# Mutating a minibinder against a DUF1811 family protein

The target is a DUF1811 family protein.

Target sequence: MERRFSEMTPYELTQKIGEFTDKARKAEQMGMINELAVYERKIDMAKAYLMDPESFRPGQIYYVDDRAFKIDHMKGTFAWGTFENSEERHAYPISLLKKEKQ

Starting binder: MKKKEDENEKYFKKARKIIKKLVKRLRKEVRRRLKTHSSSKSNFDDILEIIFEYQQRLRKYAKRRGLPPEFYQLVERFIFFLLAELADED

Predicted complex (target, then binder):
């Protein structure tokens, strides 16, 4: 039975991210768009487990794809919030939140 | 012009309706599977596996129907929303 990301050490998570990254690269080279998207989402989730959710603060502004995103609350590795000028709720793993625009 | 815009809008509404039905079915299947196993909060790999199966079905459907690029963003948004929603239920 495969272990959950939450049960892995940082070393094991880093190894998994490497495996997913290699598989994503191969999928992209072969034009396998669905497989690429799957591994990219696995990487996003695994990276979130390497980060500290307590370093993200409700009420503060972060950036998702260079769009301002204000956190309402945290749940595990997910930040729930809204984009600027919108009341539509979204949820993202914290690995996708940036502190500054890029 | 106006006919082309009306046809595009009708097409997007139909696509959104289909996606909502598939997401609702996916949510139900994930909840059913988690009830027969253990805590859902610590079992993201199992949830992702089910979501990947439905994501591939959604992408195959979108490809066959020639759905616009906005469809892929909608699918990704629903995946993260579903994952976060299921994490809340513990």
């Amino acid at each position: 039975m495969e272990r959950r990301f939450s049960e892995m050490t940082p070393y094991e998570l880093t190894q998994k991210i490497g495996e997913f990254t290699d598989k994503a690269r191969k999928a992209e080279q072969m034009g396998m768009i669905n497989e690429l998207a799957v591994y990219e989402r696995k990487i996003d989730m695994a990276k979130a487990y390497l980060m500290d959710p307590e370093s993200f603060r409700p009420g503060q502004i972060y950036y998702v794809d260079d769009r301002a995103f204000k956190i309402d609350h945290m749940k595990g590795t997910f930040a729930w919030g809204t984009f600027e000028n919108s009341e539509e709720r979204h949820a993202y793993p914290i690995s996708l939140l940036k502190k500054e625009k890029q | 012009m106006k006919k082309k815009e009306d046809e595009n809008e009708k097409y997007f509404k139909k696509a959104r309706k289909i996606i909502k039905k598939l997401v609702k079915r996916l949510r139900k299947e994930v909840r059913r599977r988690l009830k027969t196993h253990s805590s859902s909060k610590s079992n993201f790999d199992d949830i992702l596996e089910i979501i990947f199966e439905y994501q591939q079905r959604l992408r195959k459907y979108a490809k066959r129907r020639g759905l616009p690029p906005e469809f892929y963003q909608l699918v990704e948004r629903f995946i993260f929303f579903l994952l976060a929603e299921l994490a809340d239920e513990d």

Every structure and every effect on binding described here comes from computational prediction, not from measurement.

## Trial 1: Ala84 to Ile

Ala84, in the binder's third helix, has no reliable contacts because the starting design has no dependable placement on the target. What happens when it becomes isoleucine?

The mutant ranks lower than the start, which remains the best design so far. Its placement is also uncertain, so contacts cannot explain the loss.

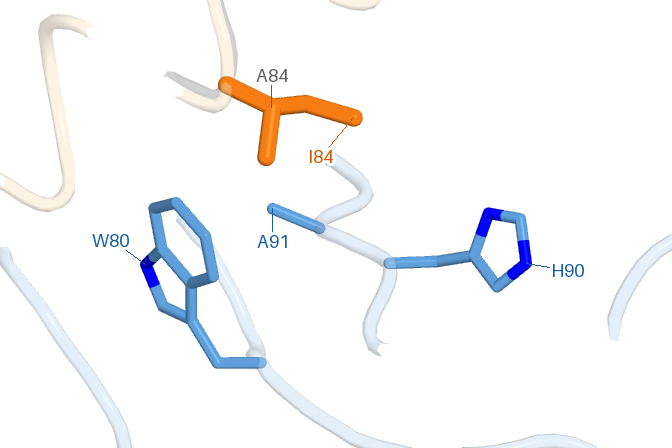
Ala84 to Ile near target Trp80, His90 and Ala91, with the old binder laid onto the new pose; the old side chain is gray, the new one orange and target residues blue. Here and below, any dashes link polar atoms that lie close in one sampled model; the description keeps to bonds found in a majority of the models.

## Trial 2: Ala84 to Met and Glu85 to Asp

Neither of these third-helix residues has a known partner. How does a flexible methionine at 84 fare alongside a shorter acid at 85?

The pair is predicted to weaken binding and is dropped. The binder still finds no convincing position, and the two effects cannot be separated.

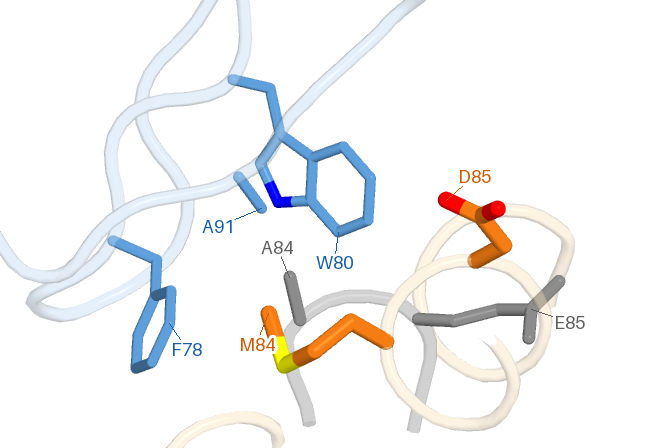
Ala84 to Met and Glu85 to Asp, with target Phe78, Trp80 and Ala91.

## Trial 3: Ala84 to Arg

What if the binder's Ala84, still without defined contacts, becomes a long, positively charged arginine?

This too is a predicted loss, and the start is retained. No trustworthy pose emerges to suggest a reason.

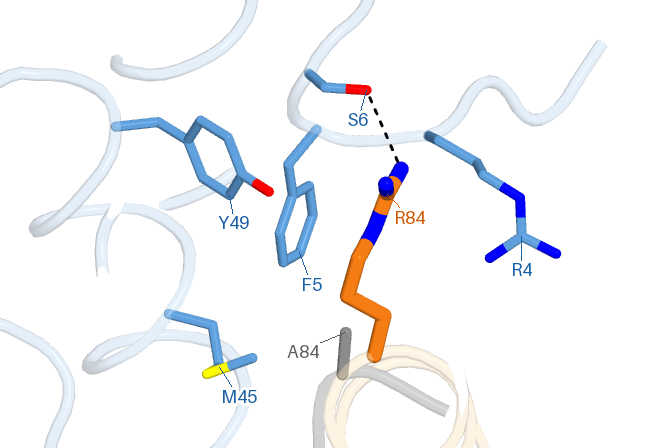
Ala84 to Arg near target Arg4, Phe5, Ser6, Met45 and Tyr49, with the old binder laid onto the new pose.

## Trial 4: Phe80 to Trp

The binder's Phe80 lies one helical turn before Ala84 and likewise has no established contacts. What does a larger aromatic side chain do here?

It brings a large predicted gain, giving a new best design so far. The binder now adopts a defined pose, with its Trp80 against the target's Arg41, Asp44, Met45, Phe78, Tyr92, Pro93 and Leu96. The broad indole ring probably fills this largely hydrophobic pocket more completely than a phenyl ring, anchoring the helix.

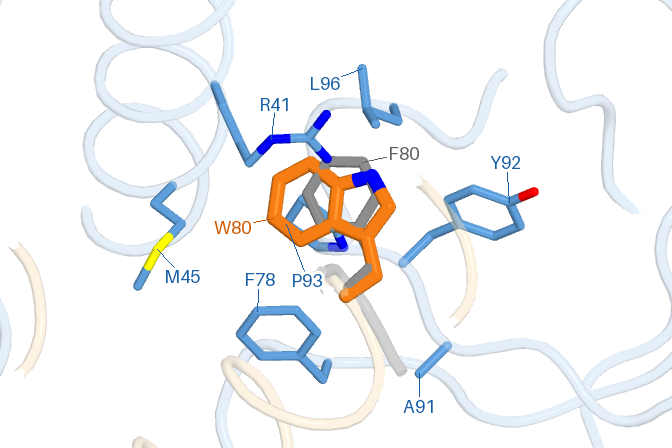
Phe80 to Trp, with target Arg41, Met45, Phe78, Ala91, Tyr92, Pro93 and Leu96.

## Trial 5: Phe78 to Ala

The binder's own Phe78, in the third helix, makes no consistent contact with the target. Does removing its ring matter?

The ranking is essentially unchanged, and the mutation is not kept. Ala78 has no steady partner either, which probably explains the tolerance. Next door, binder Arg77 loses its links to target Glu88 and the Arg89 backbone and approaches the like-charged Arg67, at no evident net cost.

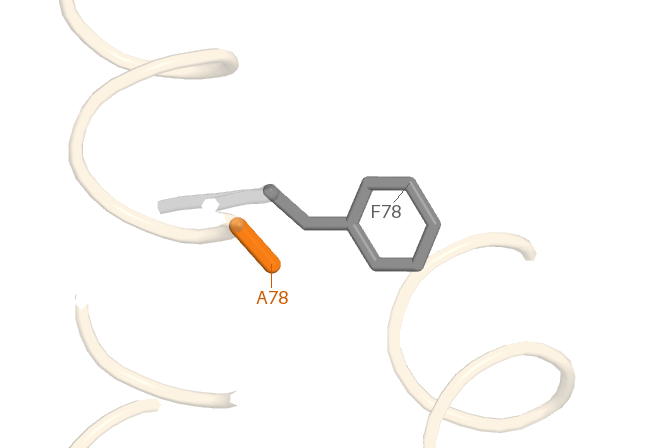
Phe78 to Ala, with no target residue close enough to be drawn.

## Trial 6: Glu76 to Ile and Ala84 to Gly

In the binder's third helix, Glu76 forms a salt bridge with target Arg41, and Ala84 rests against target Phe78 and Trp80. What follows from replacing the acid with isoleucine and the alanine with glycine?

The design ranks lower and is set aside. Ile76 touches Arg41 but cannot pair with its charge, while Gly84 only grazes target Phe78, Trp80 and Ala91. Glycine also tends to destabilize helices. Either mutation could be responsible.

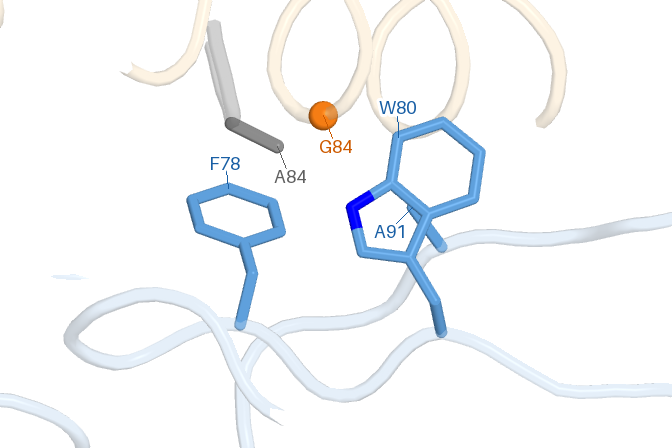
Ala84 to Gly, with target Phe78, Trp80 and Ala91.

## Trial 7: Gln56 to Ser and Glu89 to Met

Gln56, in the binder's second helix, lies against target Glu35, while Glu89, at the end of the third, has no regular partner. How do a small polar residue and an uncharged one compare?

Together they are predicted to strengthen binding, and both join the best design so far. Ser56 just brushes target Asn34, Met89 just brushes target Arg4, and binder Arg77 loses its salt bridge with target Glu88. These contacts do not account for the gain, and neither mutation can be credited alone.

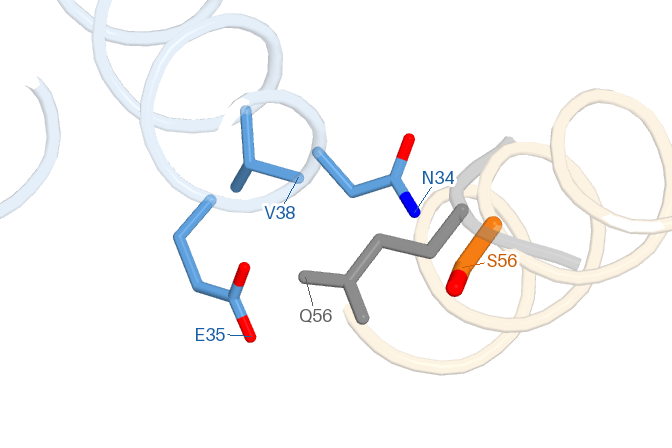
Gln56 to Ser, with target Asn34, Glu35 and Val38.

## Trial 8: Ser56 to Asn and Phe81 to Leu

Binder Ser56 lightly touches target Asn34, and Phe81, in the third helix, lies across target Trp80, Arg89, His90 and Ala91. What comes of enlarging the first and trimming the second?

There is no clear predicted change, so neither mutation is adopted. Asn56 makes fuller contact with Asn34, and Leu81 keeps every partner except Arg89. Leucine may cover enough of this patch, or the two mutations may offset each other.

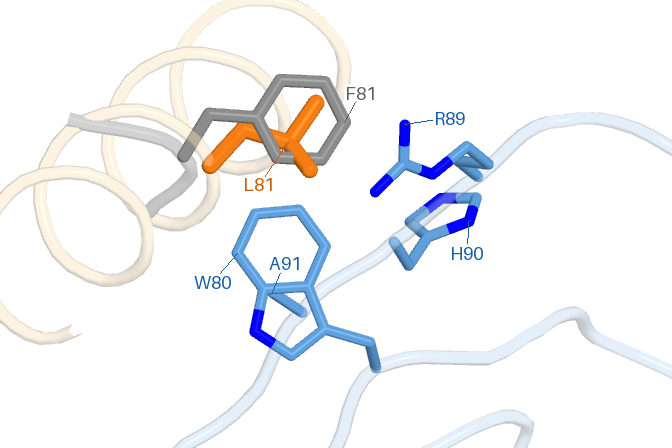
Phe81 to Leu, with target Trp80, Arg89, His90 and Ala91.

## Trial 9: Phe81 to Tyr

Binder Phe81 again starts on target Trp80, Arg89, His90 and Ala91. What is the effect of adding a hydroxyl to its ring?

The tyrosine version ranks lower and is not carried forward. Of the original partners, Tyr81 retains only Trp80. The hydroxyl may shift the ring off the target's strand, a cost that new contacts elsewhere apparently fail to repay in this design.

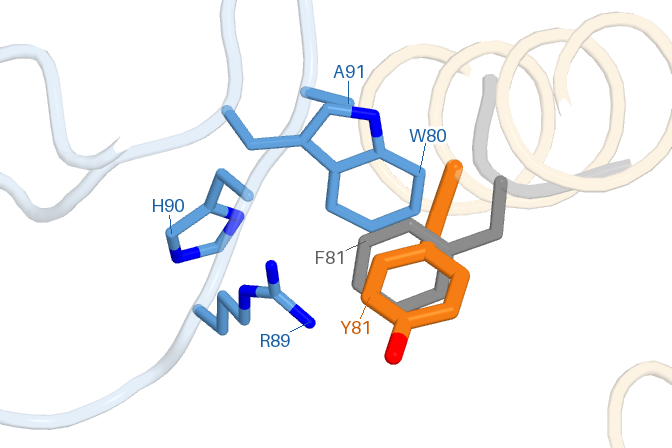
Phe81 to Tyr, with target Trp80, Arg89, His90 and Ala91.

## Trial 10: Phe52 to Tyr and Ala87 to Trp

The binder's second helix sets Phe52 against target Val38, Arg41 and Lys42, and its third sets Ala87 against target Phe78. How does the interface respond when both grow?

A large predicted loss follows, and the pair is discarded. Tyr52 touches target Ala37 and Val38 and hydrogen bonds to Arg41. Trp87 reaches target Met45, Tyr49 and Phe78, hydrogen bonding to Tyr49. However, the binder shifts, and its Glu49 loses a salt bridge with target Lys42. The added bulk at one or both sites probably does not fit the earlier pose.

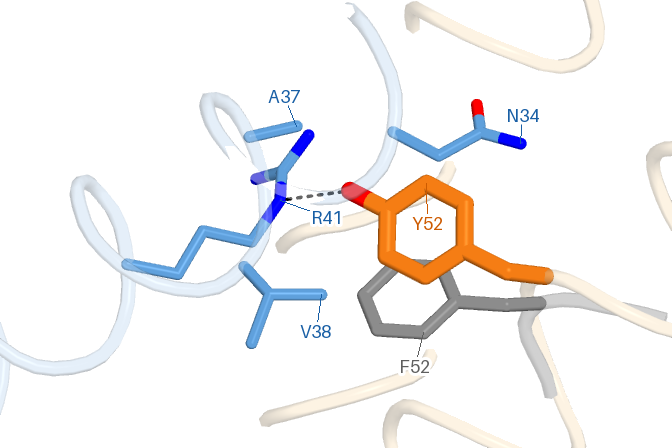
Phe52 to Tyr near target Asn34, Ala37, Val38 and Arg41, with the old binder laid onto the new pose.

## Trial 11: Ser40 to Lys

Ser40, in a binder loop, only skims target Arg4. Does a positive charge there make a difference?

The design ranks about level with the best design so far, which stays in place. Lys40 also just skims Arg4, and a side chain at this edge can probably keep its charge in solvent.

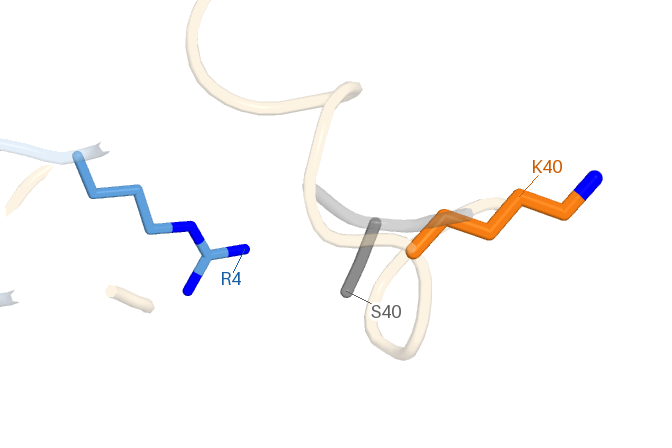
Ser40 to Lys, with target Arg4.

## Trial 12: Glu76 to Asp and Phe81 to Tyr

Binder Glu76 lies against target Arg41 and pairs with its charge, while Phe81 covers target Trp80, Arg89, His90 and Ala91. What happens when a shorter acid accompanies the tyrosine?

Predicted binding holds about steady, and neither mutation is kept. Asp76 preserves the salt bridge, Tyr81 touches Trp80 and Arg89, and binder Leu83 gains contact with Arg41. Since tyrosine alone ranks lower, Asp76 seems to compensate, perhaps by letting the helix settle differently.

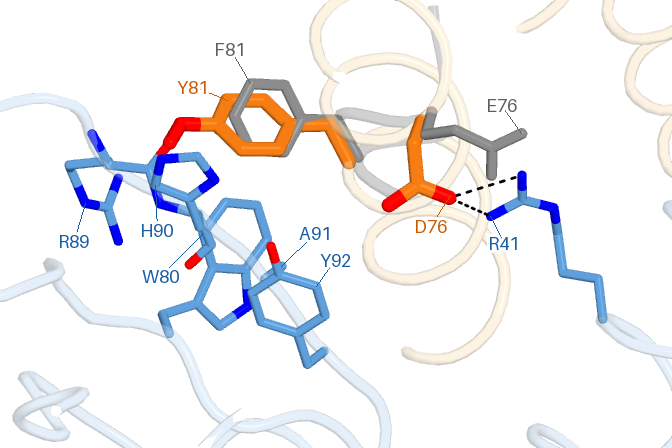
Phe81 to Tyr and Glu76 to Asp, with target Arg41, Trp80, Arg89, His90, Ala91 and Tyr92.

## Trial 13: Leu83 to Asn and Ala87 to Ile

On successive turns of the binder's third helix, Leu83 meets target Met45 and Ala87 meets target Phe78. How do a polar residue at 83 and a branched one at 87 perform?

The design ranks far lower and is abandoned. It no longer has a reliable placement. Asparagine may suit the nonpolar Met45 poorly, and isoleucine may crowd Phe78, but the trial cannot distinguish these causes.

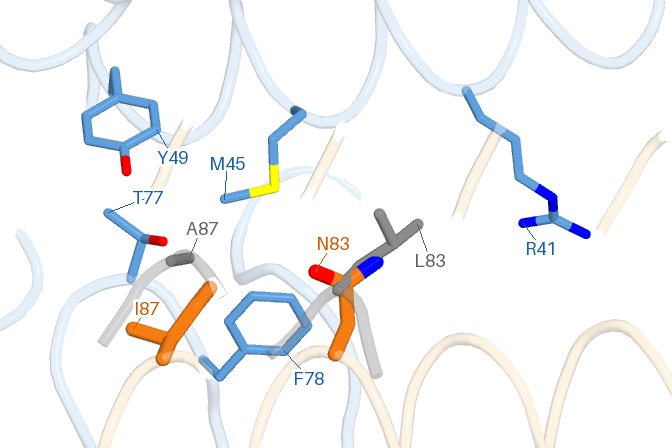
Ala87 to Ile and Leu83 to Asn, with target Arg41, Met45, Tyr49, Thr77 and Phe78.

## Trial 14: Phe44 to Trp and Gln55 to Leu

In the binder's second helix, Phe44 leans on target Arg4, and Gln55 touches and hydrogen bonds to target Arg41. What do a larger ring and a nonpolar side chain bring?

They are predicted to weaken binding greatly, so both are left behind. Trp44 only grazes target Tyr49, and Leu55, unable to hydrogen bond, hardly reaches Arg41. The pose shifts, separating binder Phe81, Leu83 and Ala87 from target Ala91, Met45 and Phe78, respectively. The loss probably reflects this wider disruption, which either mutation could trigger.

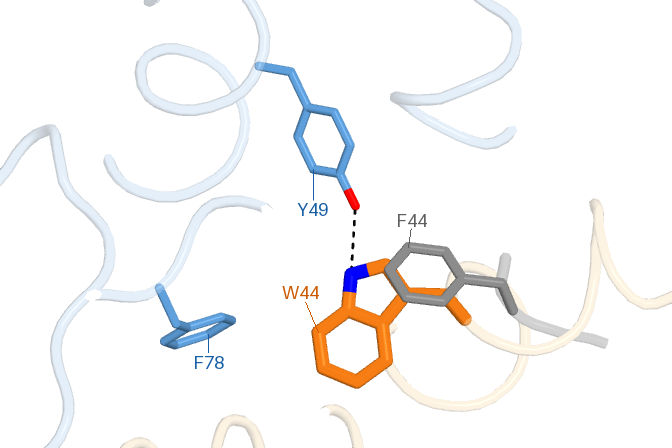
Phe44 to Trp near target Tyr49 and Phe78, with the old binder laid onto the new pose.

## Trial 15: Lys41 to Tyr and Ala87 to Glu

The binder's Lys41, early in its second helix, has faint contact with target Arg4 and Glu7, while Ala87 sits on target Phe78. How do tyrosine and glutamate fare in their places?

The result is a predicted loss, leaving the best design so far unchanged. Yet Tyr41 hydrogen bonds to the backbone of target Glu2 and Arg3, and Glu87 hydrogen bonds to target Tyr49 and Thr77 while still touching Phe78. The contacts offer no clear explanation, though partly burying an acid could cost more than these bonds return.

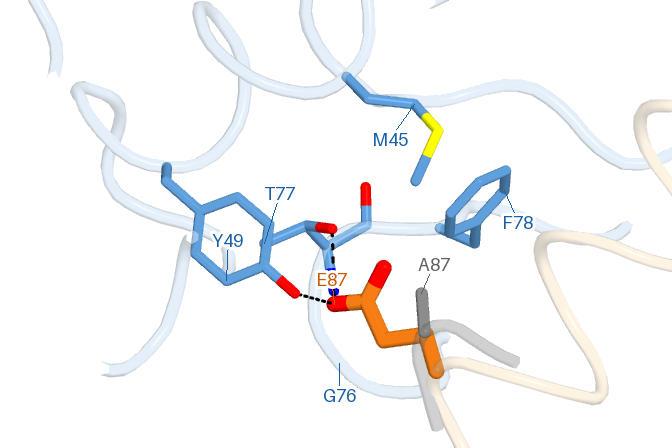
Ala87 to Glu, with target Met45, Tyr49, Gly76, Thr77 and Phe78.

## Trial 16: Phe52 to Leu

Binder Phe52 rests on Val38, Arg41 and Lys42 of a target helix. What happens with a smaller side chain that is still hydrophobic?

The leucine version ranks higher and is kept. Leu52 retains the same partners, and binder Phe44, Leu48 and Leu83 gain contacts with target Phe5, Lys42 and Arg41, respectively. Less bulk probably lets the helices seat more closely, consistent with the large loss when Tyr52 accompanies Trp87.

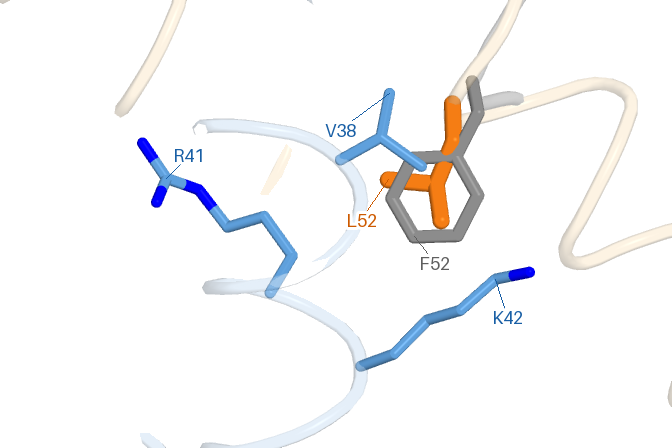
Phe52 to Leu, with target Val38, Arg41 and Lys42.

## The final design

The best design overall carries Phe80 to Trp, Gln56 to Ser, Glu89 to Met and Phe52 to Leu. It ranks far higher than the start, and its interface is predicted with confidence.

Final binder: MKKKEDENEKYFKKARKIIKKLVKRLRKEVRRRLKTHSSSKSNFDDILEIILEYQSRLRKYAKRRGLPPEFYQLVERFIWFLLAELADMD

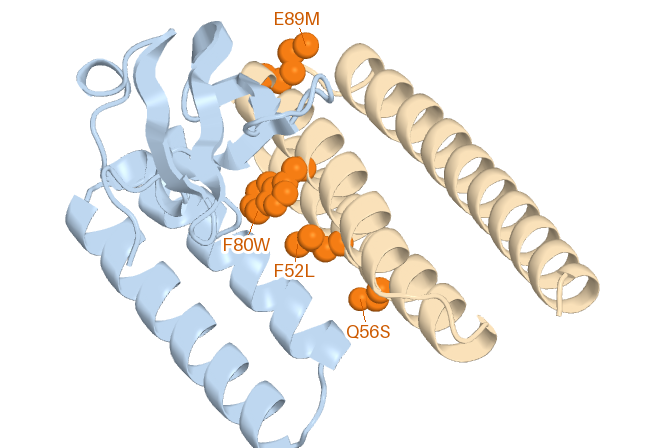
The whole final complex, with the target pale blue, the binder pale orange and side chains that differ from the start as orange spheres.

## What this target wants from a binder

Above all, the predictions favor tryptophan at binder position 80, in the pocket that includes target Met45, Phe78, Tyr92, Pro93 and Leu96. Around it they favor nonpolar side chains: phenylalanine at 81 on target Trp80, leucine at 83 on Met45, and small alanines at 84 and 87 against Phe78. On the second helix, leucine is preferred to phenylalanine at 52, with Phe44 and Leu48 extending the contact surface.

Polar contacts complete the modelled interface. Binder Glu76, Glu49 and Asp88 pair with target Arg41, Lys42 and Lys75, respectively, and binder Arg77 pairs with target Glu88. Binder Arg59 hydrogen bonds to target Asn34, and binder Asp90 to target Ser6 and Tyr49. Most of these are not tested directly. Binder positions 40 and 78 appear tolerant, while Ser56 and Met89 are supported only as a pair.

The predictions argue against tyrosine alone at 81. Paired mutations also suggest avoiding extra bulk at 44, 52 and 87, glycine at 84, a polar residue at 83, and nonpolar replacements for Gln55 or Glu76. Overall, a close fit around the tryptophan anchor appears to matter more than additional hydrogen bonds.